# Substitutions in a minibinder against a Clostridium tetani phage protein

The target is a putative phage morphogenesis protein of the HK97-gp10 family from Clostridium tetani, possibly a single domain of it. Its binding site spans several helices and the edge of a beta sheet. Every structure here is predicted, and every outcome is computed from those models rather than measured.

Target sequence: MKYINNIRQVKQALNKAIEDSLHELGVTATTNTQAVTPVDTGKLRRSITHKTDSKNLRVYVGTNVQYAINVHEGTSKQKANPFITNGIKETQSSIRDILKKNFNKNIGR

Starting binder, 63 residues: MKEKILQKLLNLAEGAAVRRAHEDEGDAPPFPQYFVFDASFLSKKNVDAIVDAVAAEEEEEEQ

This is the structural model for those sequences.
């Protein structure tokens, strides 16, 4: 067991690890969603973004391109492709690994 | 101490939820183009409590 000399320093390192994890979750979710986004001209794929709200501990992932809803849910002429949902499923399975990785990076071994 | 903290932190992370964002969620863009990872269970209060509890446990073990 590694000795930790200062509880204040541990709390600071852990808070940093959480902040880094939220950022990595956002980046990972963006990447995973882009990988399954329909690639026509690339506009929709390039529009995939994330926003981190560290104060409320939330990560938003998605797009503000208005025709994305038609791609995601489908229309009478277009089969649904729920690309954001699929990207999120890939990212949700990684949450524990991302948190462990950033904990080890910031707290040490 | 580190391993106990990590284990408790990973247990809290199971409370993180993925859901669609709604129009009334602060800075969130309008539904349906955004999803939220809600990790509020990893609050500073809860994290500090984990660290304090583990530290107290290890202090008692030395006595």

The binder rests two helices against the target and pairs its second strand with the target's sheet. Each candidate is made from and compared with the parent, the best design so far. Residues belong to the binder unless marked as the target's.

## Ser40Asp, Leu42Met and Asp48Arg

What do two loop substitutions and a charge reversal in the second helix do? Together they are predicted to destabilize the complex. Met42 keeps leucine's contact with target Ile18 and adds target Leu99, but Asp40 finds no steady partner. Arg48 loses most of aspartate's contact with target Lys11, plausibly through charge repulsion.

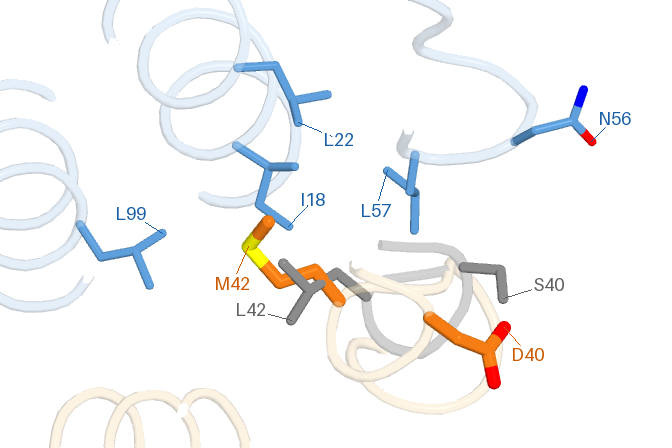
Leu42Met and Ser40Asp near target Ile18, Leu57 and Leu99, with old side chains gray, new ones orange and target residues blue. In every panel, a dashed line is a polar contact in that particular model; only those that persist from model to model count as bonds in the text.

## Gln33Asn, Ser43Ala and Asp48Glu

Do three conservative substitutions matter? Predicted stability is about the same, so the parent stays. In the second strand, Asn33 keeps the backbone hydrogen bond to target Thr63 and trades packing there for a bond to target Val65. Glu48 still meets target Lys11 and bonds to target Asn15, while loop position 43 remains peripheral.

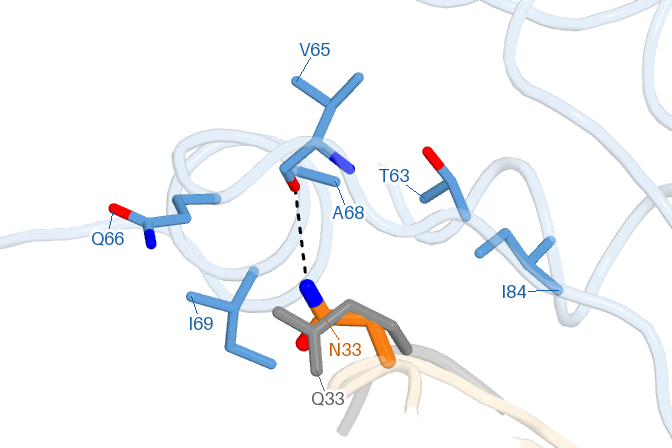
Gln33Asn near target Thr63 and Val65.

## Lys2His and Leu42Phe

How do rings fare in the first helix and the loop? They leave predicted stability essentially unchanged. His2 holds target Phe103 and Ile107 but loses target Arg109, while Phe42 reaches target Leu99 as well as Ile18. Gains and losses may cancel.

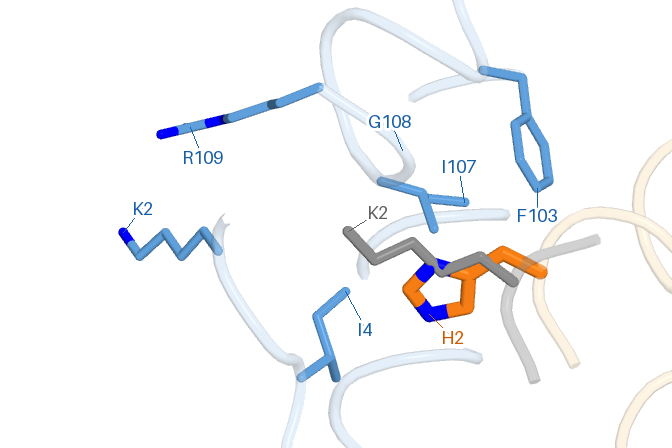
Lys2His near target Phe103, Ile107 and Arg109.

## Arg19Pro and Ser43Trp

What follows from proline in the first strand and tryptophan in the loop? The pair is predicted to destabilize the complex, and the binder cannot be placed reliably. Arg19 sits near the like-charged target Arg58, but proline may disrupt the strand. Tryptophan may also crowd a spot where serine only grazes target Leu57.

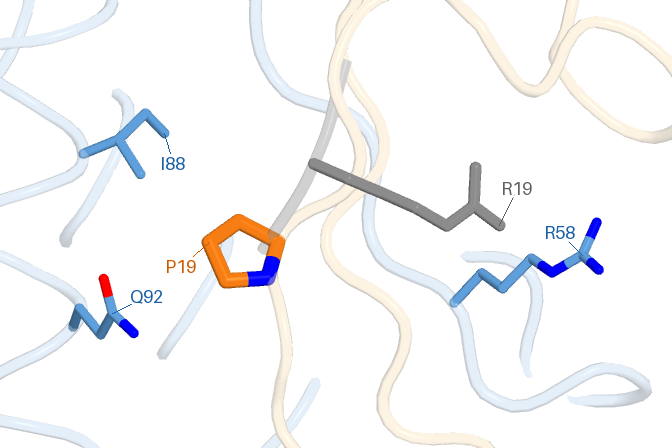
Arg19Pro, overlaid on the parent's pose, near target Arg58.

## Leu9Lys, Ala13Val and Asp48Glu

What happens when both helices change in these ways? Strong destabilization is predicted, with no dependable pose. In the parent, Leu9 lies against target Leu99, which Ala13 just brushes. A charge on this oily patch is a plausible cause, as is valine's poor fit to helices. Glu48 appears tolerated in an earlier candidate.

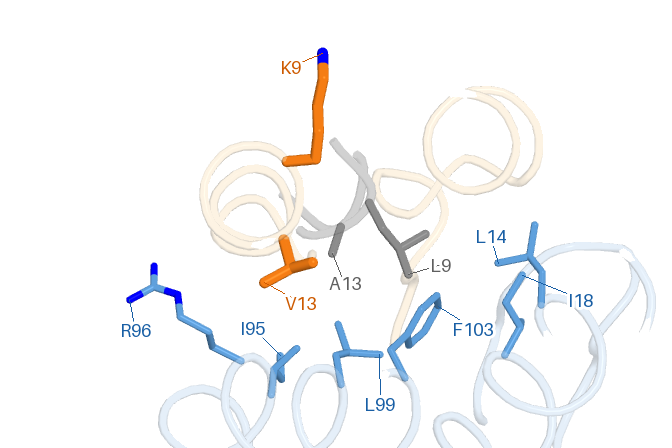
Ala13Val and Leu9Lys near target Arg96, Leu99 and Phe103.

## Met1Leu, Arg20Lys and Phe37Met

Does it matter if each substitution keeps its charge or hydrophobic character? Here the combination is predicted to destabilize the complex. Lys20 loses the loop's salt bridge to target Glu73. In the second strand, Met37 keeps its backbone pairing and gains target Leu25, but stops packing against target Ala29, Val59 and Ile95. Position 1 makes little contact either way.

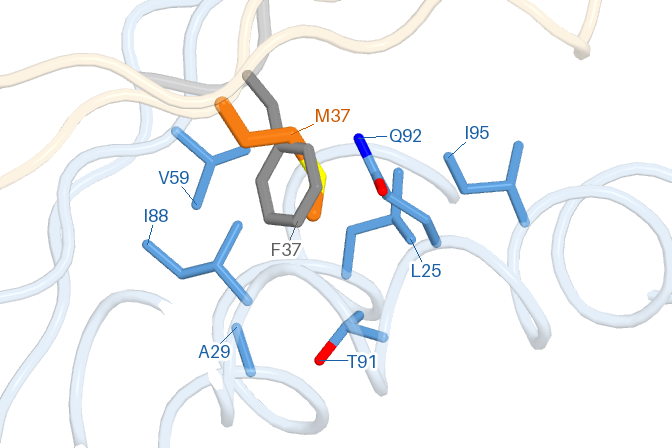
Phe37Met among target Leu25, Val59, Ile88 and Ile95.

## Met1Asp and Arg19Asn

How does the binder take an acidic first residue and a neutral position 19? This candidate is predicted to destabilize the complex, and its placement is uncertain. The parent's contacts do not explain why: Met1 hardly meets target Ile7, and removing Arg19 should ease repulsion from target Arg58.

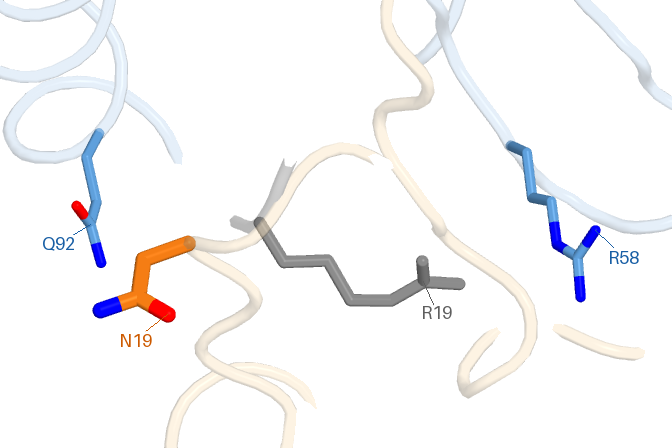
Arg19Asn, overlaid on the parent's pose, near target Arg58 and Gln92.

## Ile5Val and Tyr34Phe

What comes of trimming a carbon and a hydroxyl? The modelled complex is about as stable as before. Val5 still contacts target Phe103. Phe34 loses target Thr49 and Thr63 but stays on target Tyr60, Val61 and Gly62, suggesting that the ring matters more than the hydroxyl.

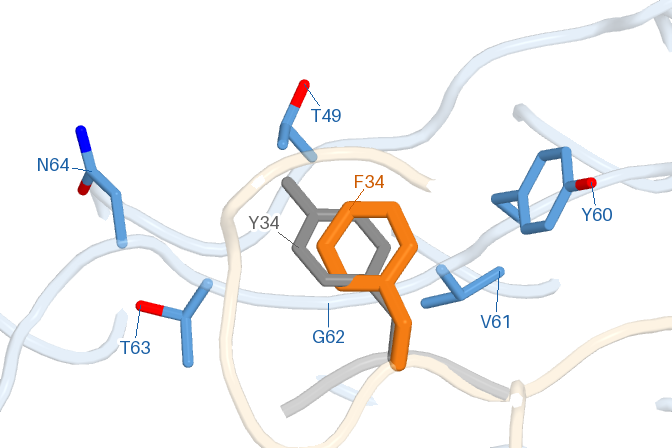
Tyr34Phe near target Thr49, Tyr60 and Thr63.

## Leu6Asp, Phe37Ile and Asp48Ala

What if both helices and the pairing strand change together? The prediction is a destabilized complex with no trustworthy pose. Aspartate suits Leu6's place against target Lys100 and Phe103 poorly if that contact is mainly hydrophobic. Shrinking Phe37 in its pocket, or removing the acid beside target Lys11, could also contribute.

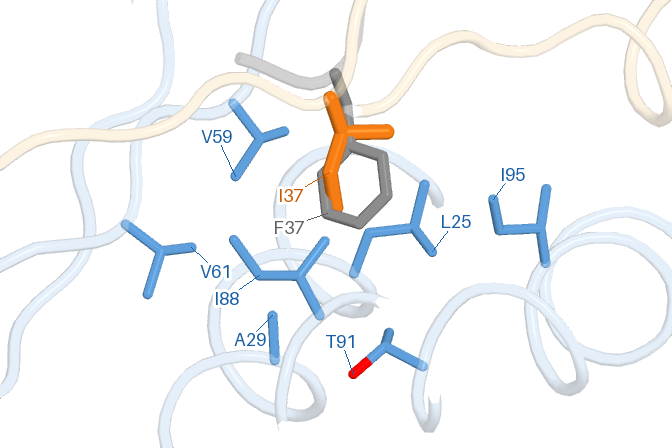
Phe37Ile among target Val59, Ile88 and Ile95.

## Gln33Ala and Phe35Leu

How does the second strand respond to smaller side chains? Predicted stability holds roughly level, though contacts rearrange. Ala33 cedes the backbone bond with target Thr63 to Pro32. Leu35 loses its pairing with target Val61 and moves from target Ile84 and Ile88 to target Arg58 and Tyr60.

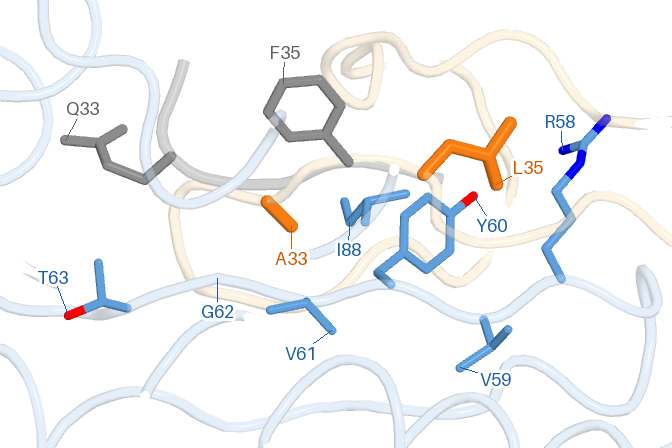
Phe35Leu and Gln33Ala along target Arg58 to Thr63.

## Gln33Phe and Phe35Leu

And if Leu35 comes with phenylalanine at 33? This pair is predicted to stabilize the complex and becomes the parent. Phe33 keeps the backbone bond to target Thr63 and reaches target Ala68, Ile69, His72 and Ile84. Leu35 stays paired with target Val61 and touches target Ile84 and Thr85. Only position 33 differs from the previous candidate, so the gain probably comes from the ring filling a largely hydrophobic pocket.

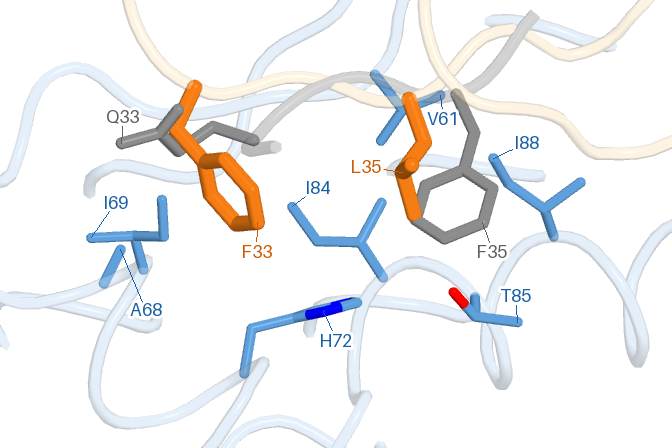
Gln33Phe and Phe35Leu near target Ile69, His72 and Ile84.

## Leu6Ser, Leu9Tyr and Val51Leu

What does replacing three hydrophobic helix residues do? It is predicted to destabilize the complex greatly, leaving the pose unresolved. Serine is probably too small and polar to replace Leu6 against target Phe103. Tyr9 and Leu51 may add awkward bulk near target Leu14 and Val10, respectively.

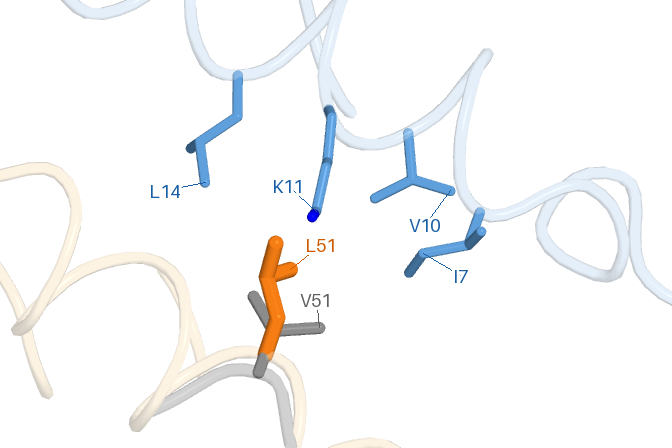
Val51Leu near target Val10, Lys11 and Leu14.

## Val18Ser and Pro29Ile

How do serine in the first strand and isoleucine in the following loop fare? They are predicted to destabilize the complex. Position 18 loses target Thr85, Ile88 and Lys89, and position 29 loses target Lys51 and Tyr60. The binder shifts and its first helix sheds contacts, suggesting that one or both original residues help seat it.

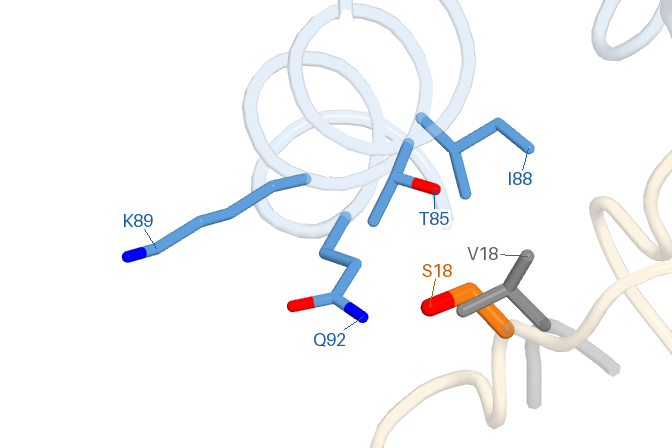
Val18Ser near target Thr85, Ile88 and Lys89.

## Val18Pro, Leu35Tyr and Asp52Val

What results from altering both strands and the second helix? A large predicted destabilization follows. Val52 cannot keep the salt bridge to target Lys11. Pro18 still meets target Ile88 and Tyr35 reaches target His72, but Phe37 stops packing against target Val59 and Ile88. Proline or the bulkier tyrosine may distort the strands' fit.

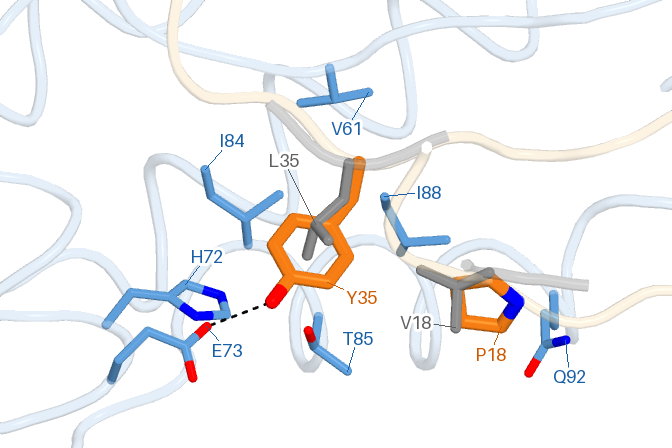
Leu35Tyr and Val18Pro near target His72, Ile84 and Ile88.

## Arg20Ile and Leu42Glu

What if one loop loses a charge and another gains one? The complex is predicted to be destabilized. Ile20 forfeits the salt bridge to target Glu73, and Glu42 leaves target Ile18, as might be expected of a charge facing a hydrophobic surface.

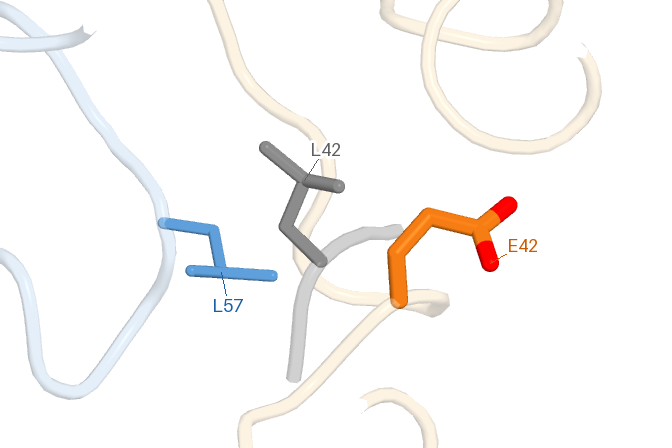
Leu42Glu near target Leu57, with the parent overlaid on the new pose.

## Tyr34Phe and Phe37Leu

How does this parent respond to two smaller strand residues? They are predicted to stabilize the complex, and both carry forward. Phe34 stays on target Tyr60. Leu37 keeps target Leu25 and Ile88 and the backbone pairing with target Val59, but touches fewer residues than phenylalanine, so contacts do not explain the gain. Phe34's earlier neutral showing hints at Leu37, although neither substitution is tested alone.

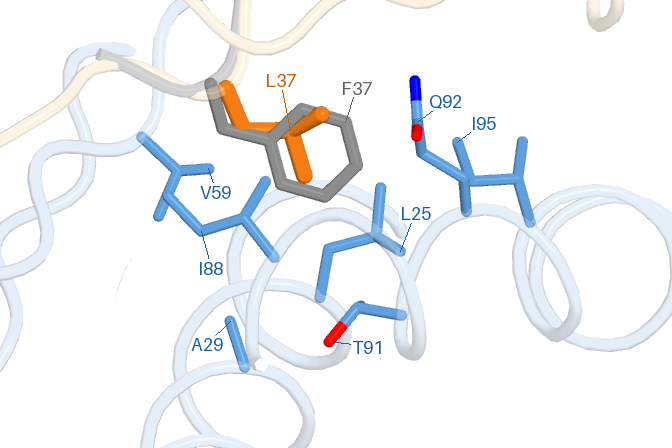
Phe37Leu among target Leu25, Val59 and Ile88.

## Glu14Asp, Pro32Glu and Ala39Val

What do a shorter acid in the first helix and substitutions at either end of the second strand do? The three are predicted to stabilize the complex and are kept. Asp14 forms a salt bridge with target Arg96, which Glu14 makes in the starting design but not in this parent. Where proline only touches target Asn64, Glu32 adds backbone bonds to target Thr63 and Asn64 and meets target Gln66. Its backbone NH, absent in proline, may extend the pairing. Val39 keeps alanine's contacts with target Leu57.

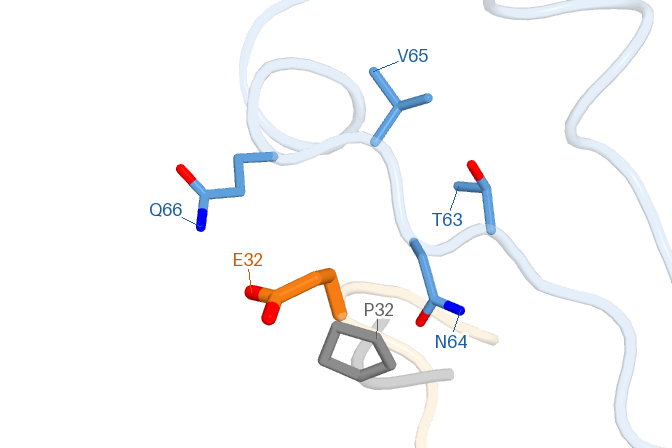
Pro32Glu near target Thr63, Asn64 and Gln66.

## The resulting design

This last candidate is the best overall, with a complex predicted to be far more stable than the starting one. It carries Glu14Asp, Pro32Glu, Gln33Phe, Tyr34Phe, Phe35Leu, Phe37Leu and Ala39Val.

Final binder: MKEKILQKLLNLADGAAVRRAHEDEGDAPPFEFFLVLDVSFLSKKNVDAIVDAVAAEEEEEEQ

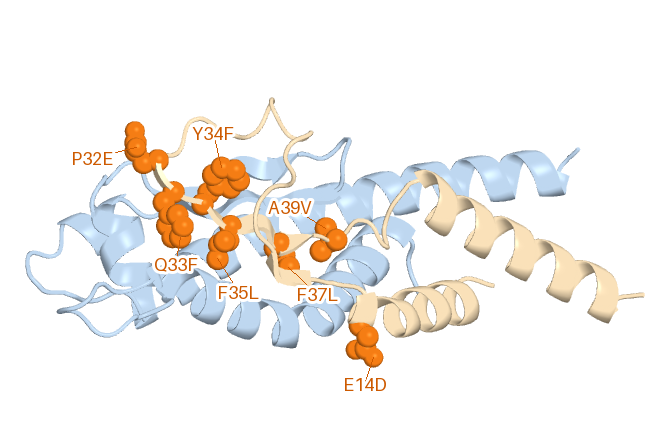
The final complex, with the target pale blue, the binder pale orange and substituted side chains as orange spheres.

## What this target wants

The predictions favor a strand whose backbone pairs with target Leu57, Val59, Val61 and Thr63 through binder positions 39, 37, 35, 33 and 32. The best-supported side-chain choice is phenylalanine at 33, in the pocket by target Ile69 and His72. Leucines fit at 35 and 37, and an aromatic ring at 34 rests on target Tyr60.

Around that strand, the models favor hydrophobic residues at 6, 9, 18 and 42, with acids at 48 and 52 facing target Lys11, Asp14 facing target Arg96, and Arg20 facing target Glu73. They disfavor charged or small polar residues at those hydrophobic positions, proline in the first strand, and loss of the salt bridges. Because every candidate combines substitutions, these preferences remain inferences.